# Antibody Fv variants against a Deinococcus XRE-family regulator

The target is a Deinococcus transcriptional regulator with an XRE-family HTH domain.

Target sequence: MASDPAQARLEEIGRRVREARIRRGWNQDTFAHNAGIHRAYIGMIENGKKDLRISTVYRLAEALGVPVTALLP

Starting Fv, with VH and VL each numbered sequentially: VH: QVQLVQSGAEVKKPGASVKVSCKGSGYTSTNSYNHWVRQAPGQRLEWIGEIYTKNGNIKYNQKFKGRVTLTVDISASTAYMELSSLRSEDTAVYYCARSAPYGILGEIIWGQGTLVTVSS VL: DVVMTQSPLSLPVTPGEPASISCRSSQSLLEGGDDNMLNWYLQKPGQSPQLLIYGASYRASGVPDRFSGSGSGTDFTLKISRVEAEDVGVYYCMQYLQDPRTFGQGTKVEIK

Modelled complex:
């Protein structure tokens, strides 16, 4: 089934966050701790299950040490 | 290019403390994660903990909680590990490792190691 | 703590030949059914460790493609397709699924 464009974007953002996290050598608990974001929320973000505020994307990018543009399709 | 230079070897007596420094050069890093790992002679590597440069957020291996203090001096690009109440089994080479900032995609840079010897 | 067990602990090799190192964890390292929280490091003689493989199968920057990682869950393998003299040293696996991060005993690779 073809994906909803907004949902496809959330899934791609989640994928990029997950890749950056793994490259940084973090499990999800460590990422949540270092980003100051709830562990359950990290899992939802990475799987594209959460509509994100722009402020949240900036926070993720900062914790991961990447520019925001690396996370946005 | 980017380098981590650690302080020199130390000889300590049981019960003393040691503070190892790890100075970065070649880039400014306000959002770097600094890890500390040690290796006793003939033993496997052992993770001590990590500290986030920007806000001082810390995770410790519980084995060392209460004896280890991790700090950073952002202006000097230097991380510190202090281990107190030293025992002979703390004799090891202590390594710092730092995640590089953006553009590196998971790159981790290691210091040269600092030998800490604890002997009576 | 998650226990990491490597085999062999000593691996004499002939240059140009393949080499294979096993790493087994006491618990699955699979996070969320998708990713394995396992890294491989090489510590060359007289040097600090260097990252070779992250996430079980991804080569770190600058690592030659003769190095590959595979495996999932509890069983992982590092392969060197053609060993070179510069590959000697001690290879470690490390898990980062659970705190504390823990390392295997190391596998010493040396030229026969």
């Amino acid at each position: 089934m073809a994906s909803d464009p907004a949902q496809a974007r959330l899934e791609e953002i989640g994928r990029r966050v997950r890749e950056a996290r793994i490259r940084r050598g973090w499990n999800q608990d460590t990422f949540a701790h270092n980003a100051g974001i709830h562990r359950a929320y990290i899992g939802m973000i990475e799987n594209g299950k959460k509509d994100l505020r722009i402020s949240t994307v900036y926070r993720l990018a900062e914790a991961l040490g990447v520019p925001v543009t690396a996370l946005l399709p | 290019q980017v380098q981590l230079v650690q302080s020199g070897a130390e000889v300590k007596k049981p019960g003393a403390s040691v503070k190892v420094s790890c100075k970065g050069s070649g880039y400014t890093s306000t959002n770097s994660y600094n890890h500390w790992v040690r290796q006793a002679p003939g033993q496997r590597l052992e993770w001590i903990g990590e500290i986030y440069t920007k806000n001082g957020n810390i995770k410790y291996n519980q084995k060392f909680k209460g004896r280890v203090t991790l700090t950073v001096d952002i202006s000097a690009s230097t991380a510190y590990m202090e281990l107190s109440s030293l025992r002979s089994e703390d004799t090891a080479v202590y390594y710092c490792a730092r995640s590089a900032p953006y553009g590196i995609l998971g790159e981790i840079i290691w210091g040269q190691g600092t030998l800490v010897t604890v002997s009576s | 703590d998650v226990v990491m067990t490597q085999s062999p602990l000593s691996l004499p090799v002939t240059p140009g030949e393949p080499a294979s190192i096993s790493c087994r964890s006491s618990q699955s390292l699979l996070e969320g059914g998708d990713d394995n929280m396992l890294n491989w490091y090489l510590q060359k003689p007289g040097q600090s460790p260097q990252l070779l493989i992250y996430g079980a199968s991804y080569r770190a920057s600058g690592v030659p493609d003769r190095f590959s990682g595979s495996g999932s869950g509890t069983d992982f393998t590092l392969k060197i397709s053609r060993v070179e003299a510069e590959d000697v040293g001690v290879y470690y696996c490390m898990q980062y699924l659970q705190d504390p991060r823990t390392f295997g005993q190391g596998t010493k690779v040396e030229i026969k």

Every structure and binding outcome here is a computer prediction, and none has been measured.

## Step 1. Does VH S32Y/N34M with VL E31D help or hurt?

It hurts predicted binding. In the starting design, VL Glu31 forms a salt bridge with target Arg21, lies against Asn27 and Gln28, and hydrogen-bonds to the Gln28 backbone. VH Ser32 only grazes target Arg24, and VH Asn34 has no lasting contact. The variant cannot be placed reliably. The shorter aspartate may fall short of its partners, though either VH mutation could also be responsible.

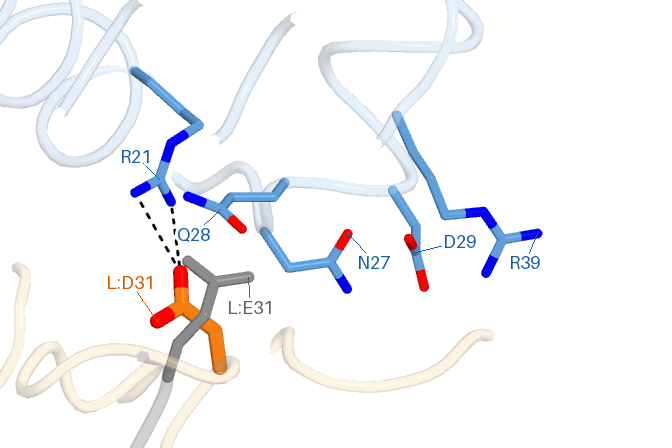
VL E31D is shown with the old side chain gray, the new one orange, and target Arg21, Asn27, Gln28, Asp29 and Arg39 blue. Throughout, dashed lines are the polar contacts of just the one model drawn; only those that persist from model to model count as bonds in the text.

## Step 2. How would VH I58T with VL E31D change engagement with the target?

It weakens modelled engagement, again leaving the pose uncertain. VH Ile58 only brushes target His33, so it has little contact to lose. VL E31D is common to both setbacks, which suggests that glutamate's reach matters as well as its charge, although the mutation is never tested alone.

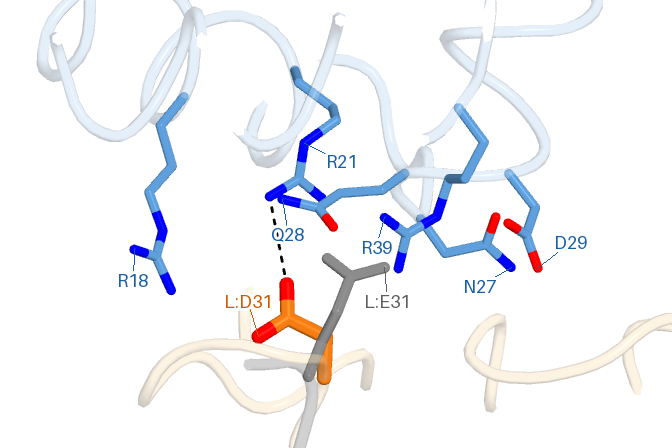
VL E31D appears with target Arg18, Arg21, Asn27 and Gln28.

## Step 3. What's the binding verdict on VH Y52H with VL Y96E?

Unfavorable: binding is predicted to weaken, and no dependable pose emerges. VL Tyr96 rests on target Gly25 and Trp26, while its backbone hydrogen-bonds to target Asn27. Glutamate replaces that broad ring with a charge, probably a poor match for this surface. VH Tyr52, which skims target Asn34, Glu62 and Ala63, also changes and may contribute.

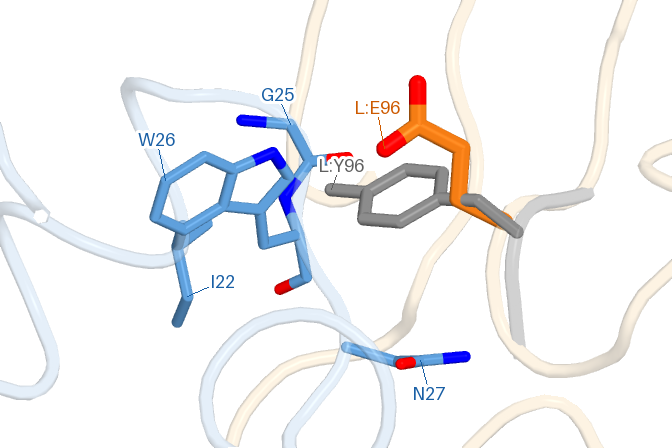
VL Y96E, overlaid on the earlier design's pose, appears with target Ile22, Gly25, Trp26 and Asn27.

## Step 4. Is VH S32V with VL D99E worse at binding than the incumbent?

No, the prediction is comparable, so the starting design stays. VH Val32 loses serine's faint contact with target Arg24, and neither acid at VL 99 engages the target steadily. A new hydrogen bond from VH Tyr33 to target Trp26 brings no evident benefit.

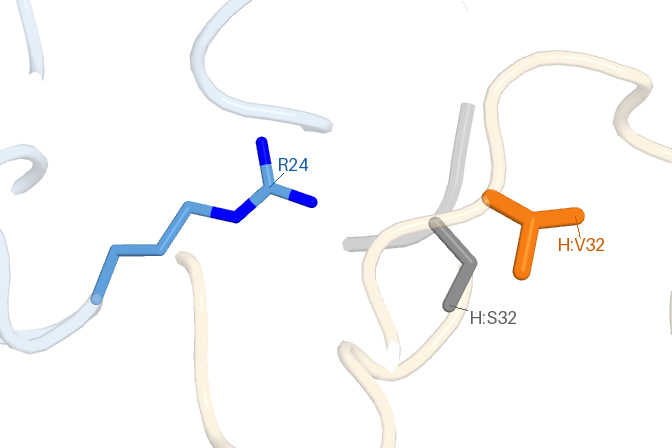
VH S32V is drawn with target Arg24.

## Step 5. Is binding diminished in the VH G56L/L105N variant?

No, computed binding is enhanced, and this becomes the incumbent. VH Asn105 in CDR-H3 lies against target Arg23, as the leucine does, while VH 56 makes no steady contact in either form. A polar amide may suit the charged neighborhood, but the contacts do not explain the gain.

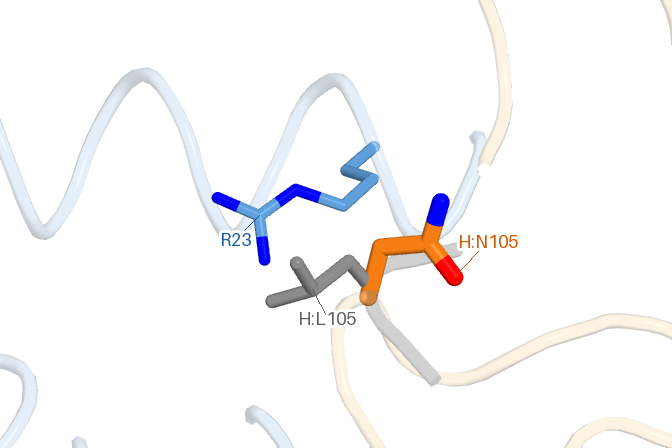
VH L105N is drawn with target Arg23.

## Step 6. Does VH P101S/I108P disrupt association with the target?

No, the model predicts stronger association, and both mutations carry forward. These CDR-H3 positions touch the target only lightly before and after. Nearby, however, VH Glu107 gains a salt bridge with target Arg23, and the VH Ser99 backbone bonds to target Arg24. VL Tyr54 also gains a hydrogen bond to target Glu19.

Relocating a proline may reshape the loop enough to outweigh two losses: VH Tyr52's bond to the target Ala63 backbone and VH Tyr102's packing against target Val66.

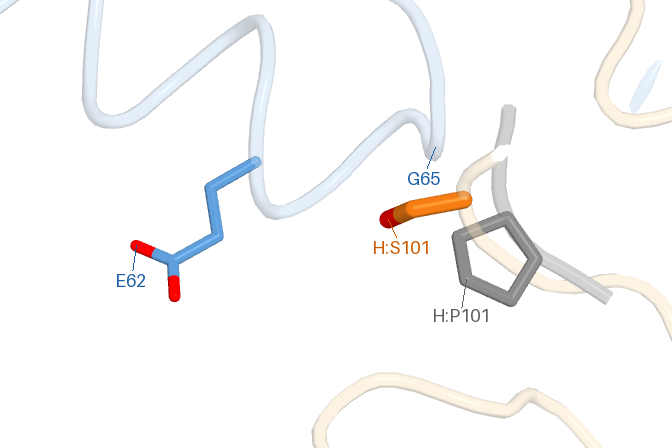
VH P101S appears with target Glu62 and Gly65.

## Step 7. Does VH Y52Q/G106N with VL E31A help or hurt?

It hurts predicted binding badly, leaving no trustworthy pose. VL Ala31 cannot form the salt bridge with target Arg21, and VH Gln52 lacks the ring that lies against target Trp26 and Asn34. VH Asn106 adds bulk where glycine skims target Arg23, Arg24, Leu64 and Gly65. These effects cannot be separated.

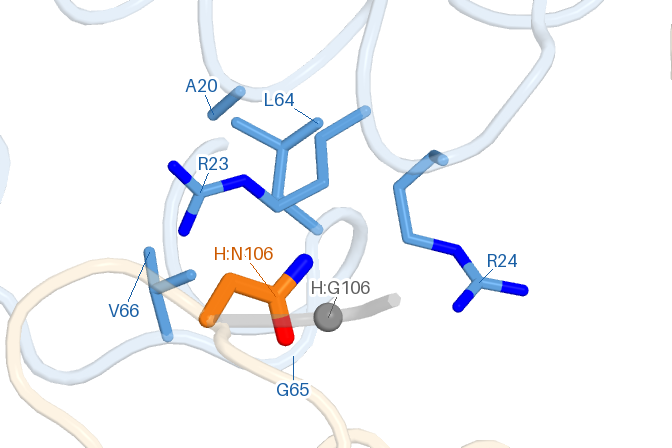
VH G106N appears with target Ala20, Arg23, Arg24, Leu64, Gly65 and Val66.

## Step 8. How would VH Y52L change engagement with the target?

It leaves modelled engagement about the same, and the incumbent stays. Leucine covers target Trp26 and Asn34 as tyrosine does, suggesting that this CDR-H2 position can manage with hydrophobic bulk in place of a ring.

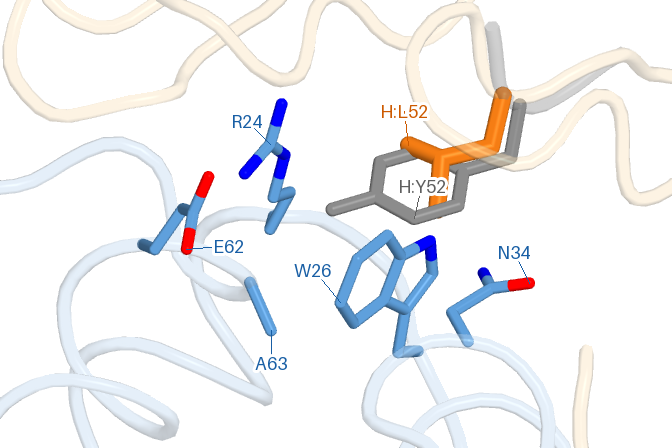
VH Y52L appears with target Arg24, Trp26, Asn34, Glu62 and Ala63.

## Step 9. What's the binding verdict on VH S32T with VL Y58T?

Indifferent: no real change is predicted, and neither mutation is kept. VH Thr32 grazes target Arg24 much like serine, while VL Thr58 gives up a marginal contact with target Glu19. VH Tyr52 regains its bond to the target Ala63 backbone, perhaps offsetting the loss of VH Glu107's salt bridge with target Arg23.

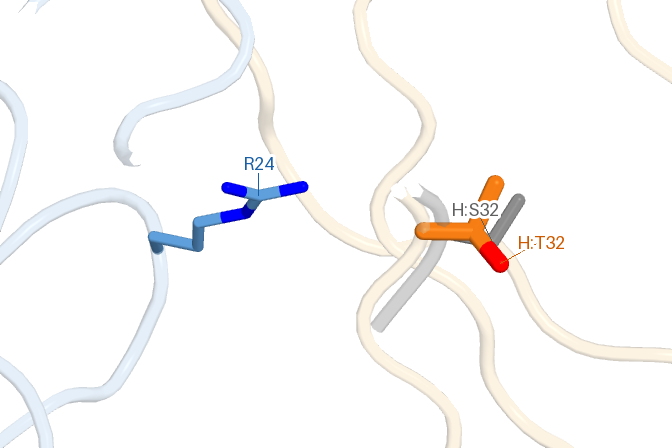
VH S32T is drawn with target Arg24.

## Step 10. Is the VH K54P variant worse at binding than the incumbent?

No, it is predicted to bind better, and it takes over. VH Lys54 forms a salt bridge with target Glu62, whereas proline has no steady contact. In exchange, VH Asn31 gains a side-chain hydrogen bond to target Arg24, and VH Tyr52 bonds to the target Ala63 backbone. Proline may hold CDR-H2 in a shape worth more than the lost charge pair.

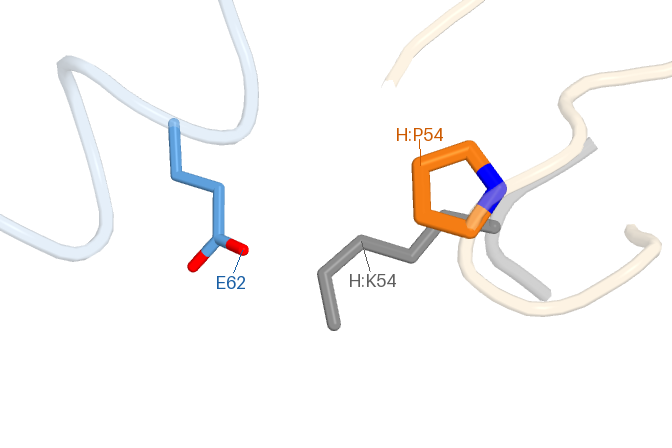
VH K54P is drawn with target Glu62.

## Step 11. Is binding diminished in the VH A100G/G106V variant?

No, computed binding is about level, so the incumbent remains. The VH Gly100 backbone bonds to target Arg24, but VH Val106 only brushes target Arg24, Leu64, Gly65 and Val66. Packing is lost between VH Ser101 and target Gly65, and between VH Asn105 and target Arg23. The gains and losses may cancel.

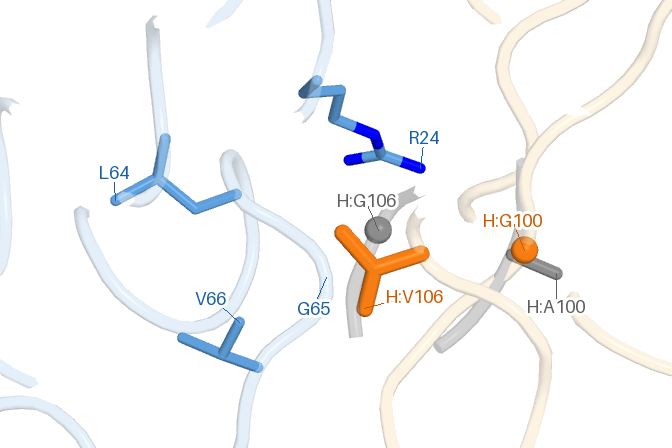
VH A100G/G106V appears with target Arg24, Leu64, Gly65 and Val66.

## Step 12. Does VH S101N/G106T with VL Y54P disrupt association?

No, association is promoted in the model, and all three mutations are kept. Where glycine makes only glancing contact, VH Thr106 sits against target Ala20 and Arg24 and hydrogen-bonds to both backbones. Its hydroxyl offers something the similarly sized valine cannot, a plausible but unisolated source of the gain.

VH Asn101 meets target Gly65 more loosely than serine does. VL Pro54 keeps contact with target Arg23 but releases Ile22, while VL Tyr58 settles against target Glu19 and Ile22.

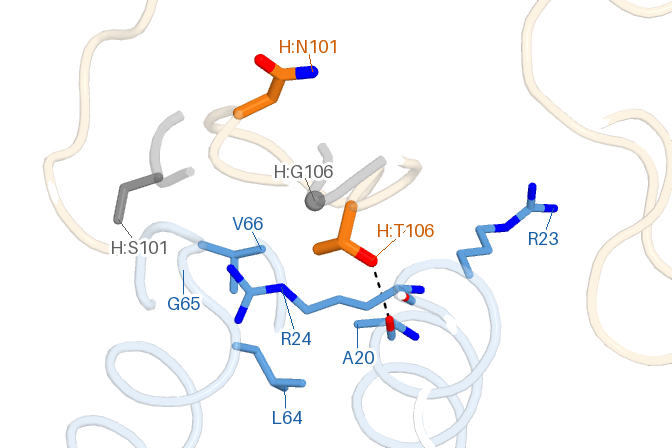
VH S101N/G106T appears with target Ala20, Arg23, Arg24, Leu64, Gly65 and Val66.

## Step 13. Does VH Y52F help or hurt?

Neither, by prediction, so tyrosine stays. Phenylalanine preserves the packing against target Trp26, Asn34 and Ala63 but lacks the hydrogen bond to the Ala63 backbone. The hydroxyl therefore seems dispensable.

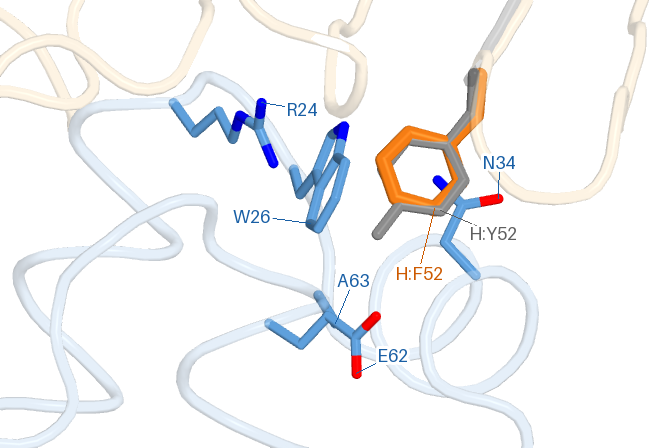
VH Y52F appears with target Arg24, Trp26, Asn34, Glu62 and Ala63.

## Step 14. How would VH N31K with VL Y58F change engagement?

It weakens predicted engagement, and both mutations are dropped. VH Asn31 hydrogen-bonds to target Arg24 and the Glu62 backbone and rests on Gly65. Lysine trades these for packing and a salt bridge with target Glu62, possibly at the cost of bringing positive charge near Arg24. VL Phe58 holds target Glu19 and Ile22 but loses Arg23. Either mutation could account for the decline.

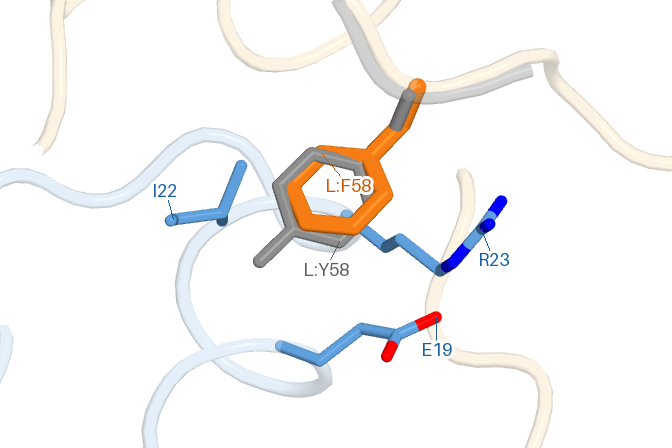
VL Y58F appears with target Glu19, Ile22 and Arg23.

## Step 15. What's the binding verdict on VH Y52N with VL G55M?

Very unfavorable: much weaker binding is expected, and the incumbent stands. VH Asn52 still touches target Trp26 and hydrogen-bonds to Arg24 and Asn34, but loses target Ala63. VL Met55 presses against target Ile22, which glycine scarcely reaches.

Elsewhere, VH Asn57, Ser99 and Thr106 lose hydrogen bonds to target His33, Arg24 and Ala20, respectively. Despite a new salt bridge from VL Asp35 to target Arg21, the pair may disturb the wider fit.

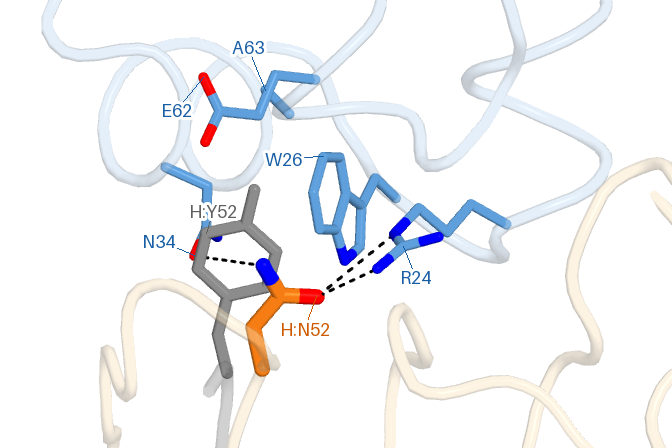
VH Y52N appears with target Arg24, Trp26, Asn34, Glu62 and Ala63.

## Step 16. Is the VH Y102M variant worse at binding than the incumbent?

No, their predicted binding is comparable, and the mutation is not kept. Neither side chain at VH 102 holds a steady contact in this design, which probably explains the tolerance.

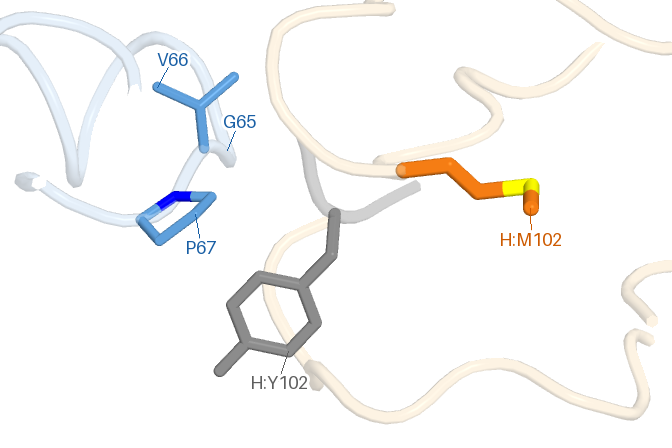
VH Y102M appears with target Gly65, Val66 and Pro67.

## Which design ranks highest?

The step 12 design does, with far better predicted binding than the start and a confidently modelled interface. Relative to the start, it carries VH K54P/G56L/P101N/L105N/G106T/I108P and VL Y54P.

Final sequence: VH: QVQLVQSGAEVKKPGASVKVSCKGSGYTSTNSYNHWVRQAPGQRLEWIGEIYTPNLNIKYNQKFKGRVTLTVDISASTAYMELSSLRSEDTAVYYCARSANYGINTEPIWGQGTLVTVSS VL: DVVMTQSPLSLPVTPGEPASISCRSSQSLLEGGDDNMLNWYLQKPGQSPQLLIPGASYRASGVPDRFSGSGSGTDFTLKISRVEAEDVGVYYCMQYLQDPRTFGQGTKVEIK

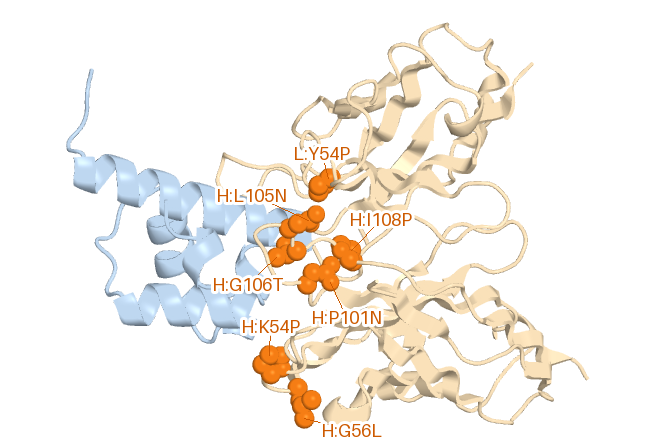
The whole final complex shows the target in pale blue, the binder in pale orange, and side chains that differ from the start as orange spheres.

## What does this target want from a binder?

The predictions favor acids facing the target's arginine-rich helix: VL Asp35 at Arg18, VL Glu31 at Arg21 and VH Glu107 at Arg23. Around target Arg24, they favor small, neutral hydrogen-bonding side chains, as in VH Asn31, Ser99 and Thr106.

Hydrophobic packing complements these polar contacts. VH Tyr33, VH Tyr52 and VL Tyr96 meet target Trp26, while VL Met37 and VL Tyr58 cover target Ile22. At VH 52, leucine or phenylalanine serves about as well as tyrosine. Loop shape also appears to matter, since proline is favored at VH 54 without any steady target contact.

The predictions discourage shortening or neutralizing VL Glu31, putting an acid at VL 96 or lysine at VH 31, and using histidine, glutamine or asparagine at VH 52, though each warning rests on combined mutations. They also caution against adding a salt bridge or hydrogen bond at the expense of the surrounding fit.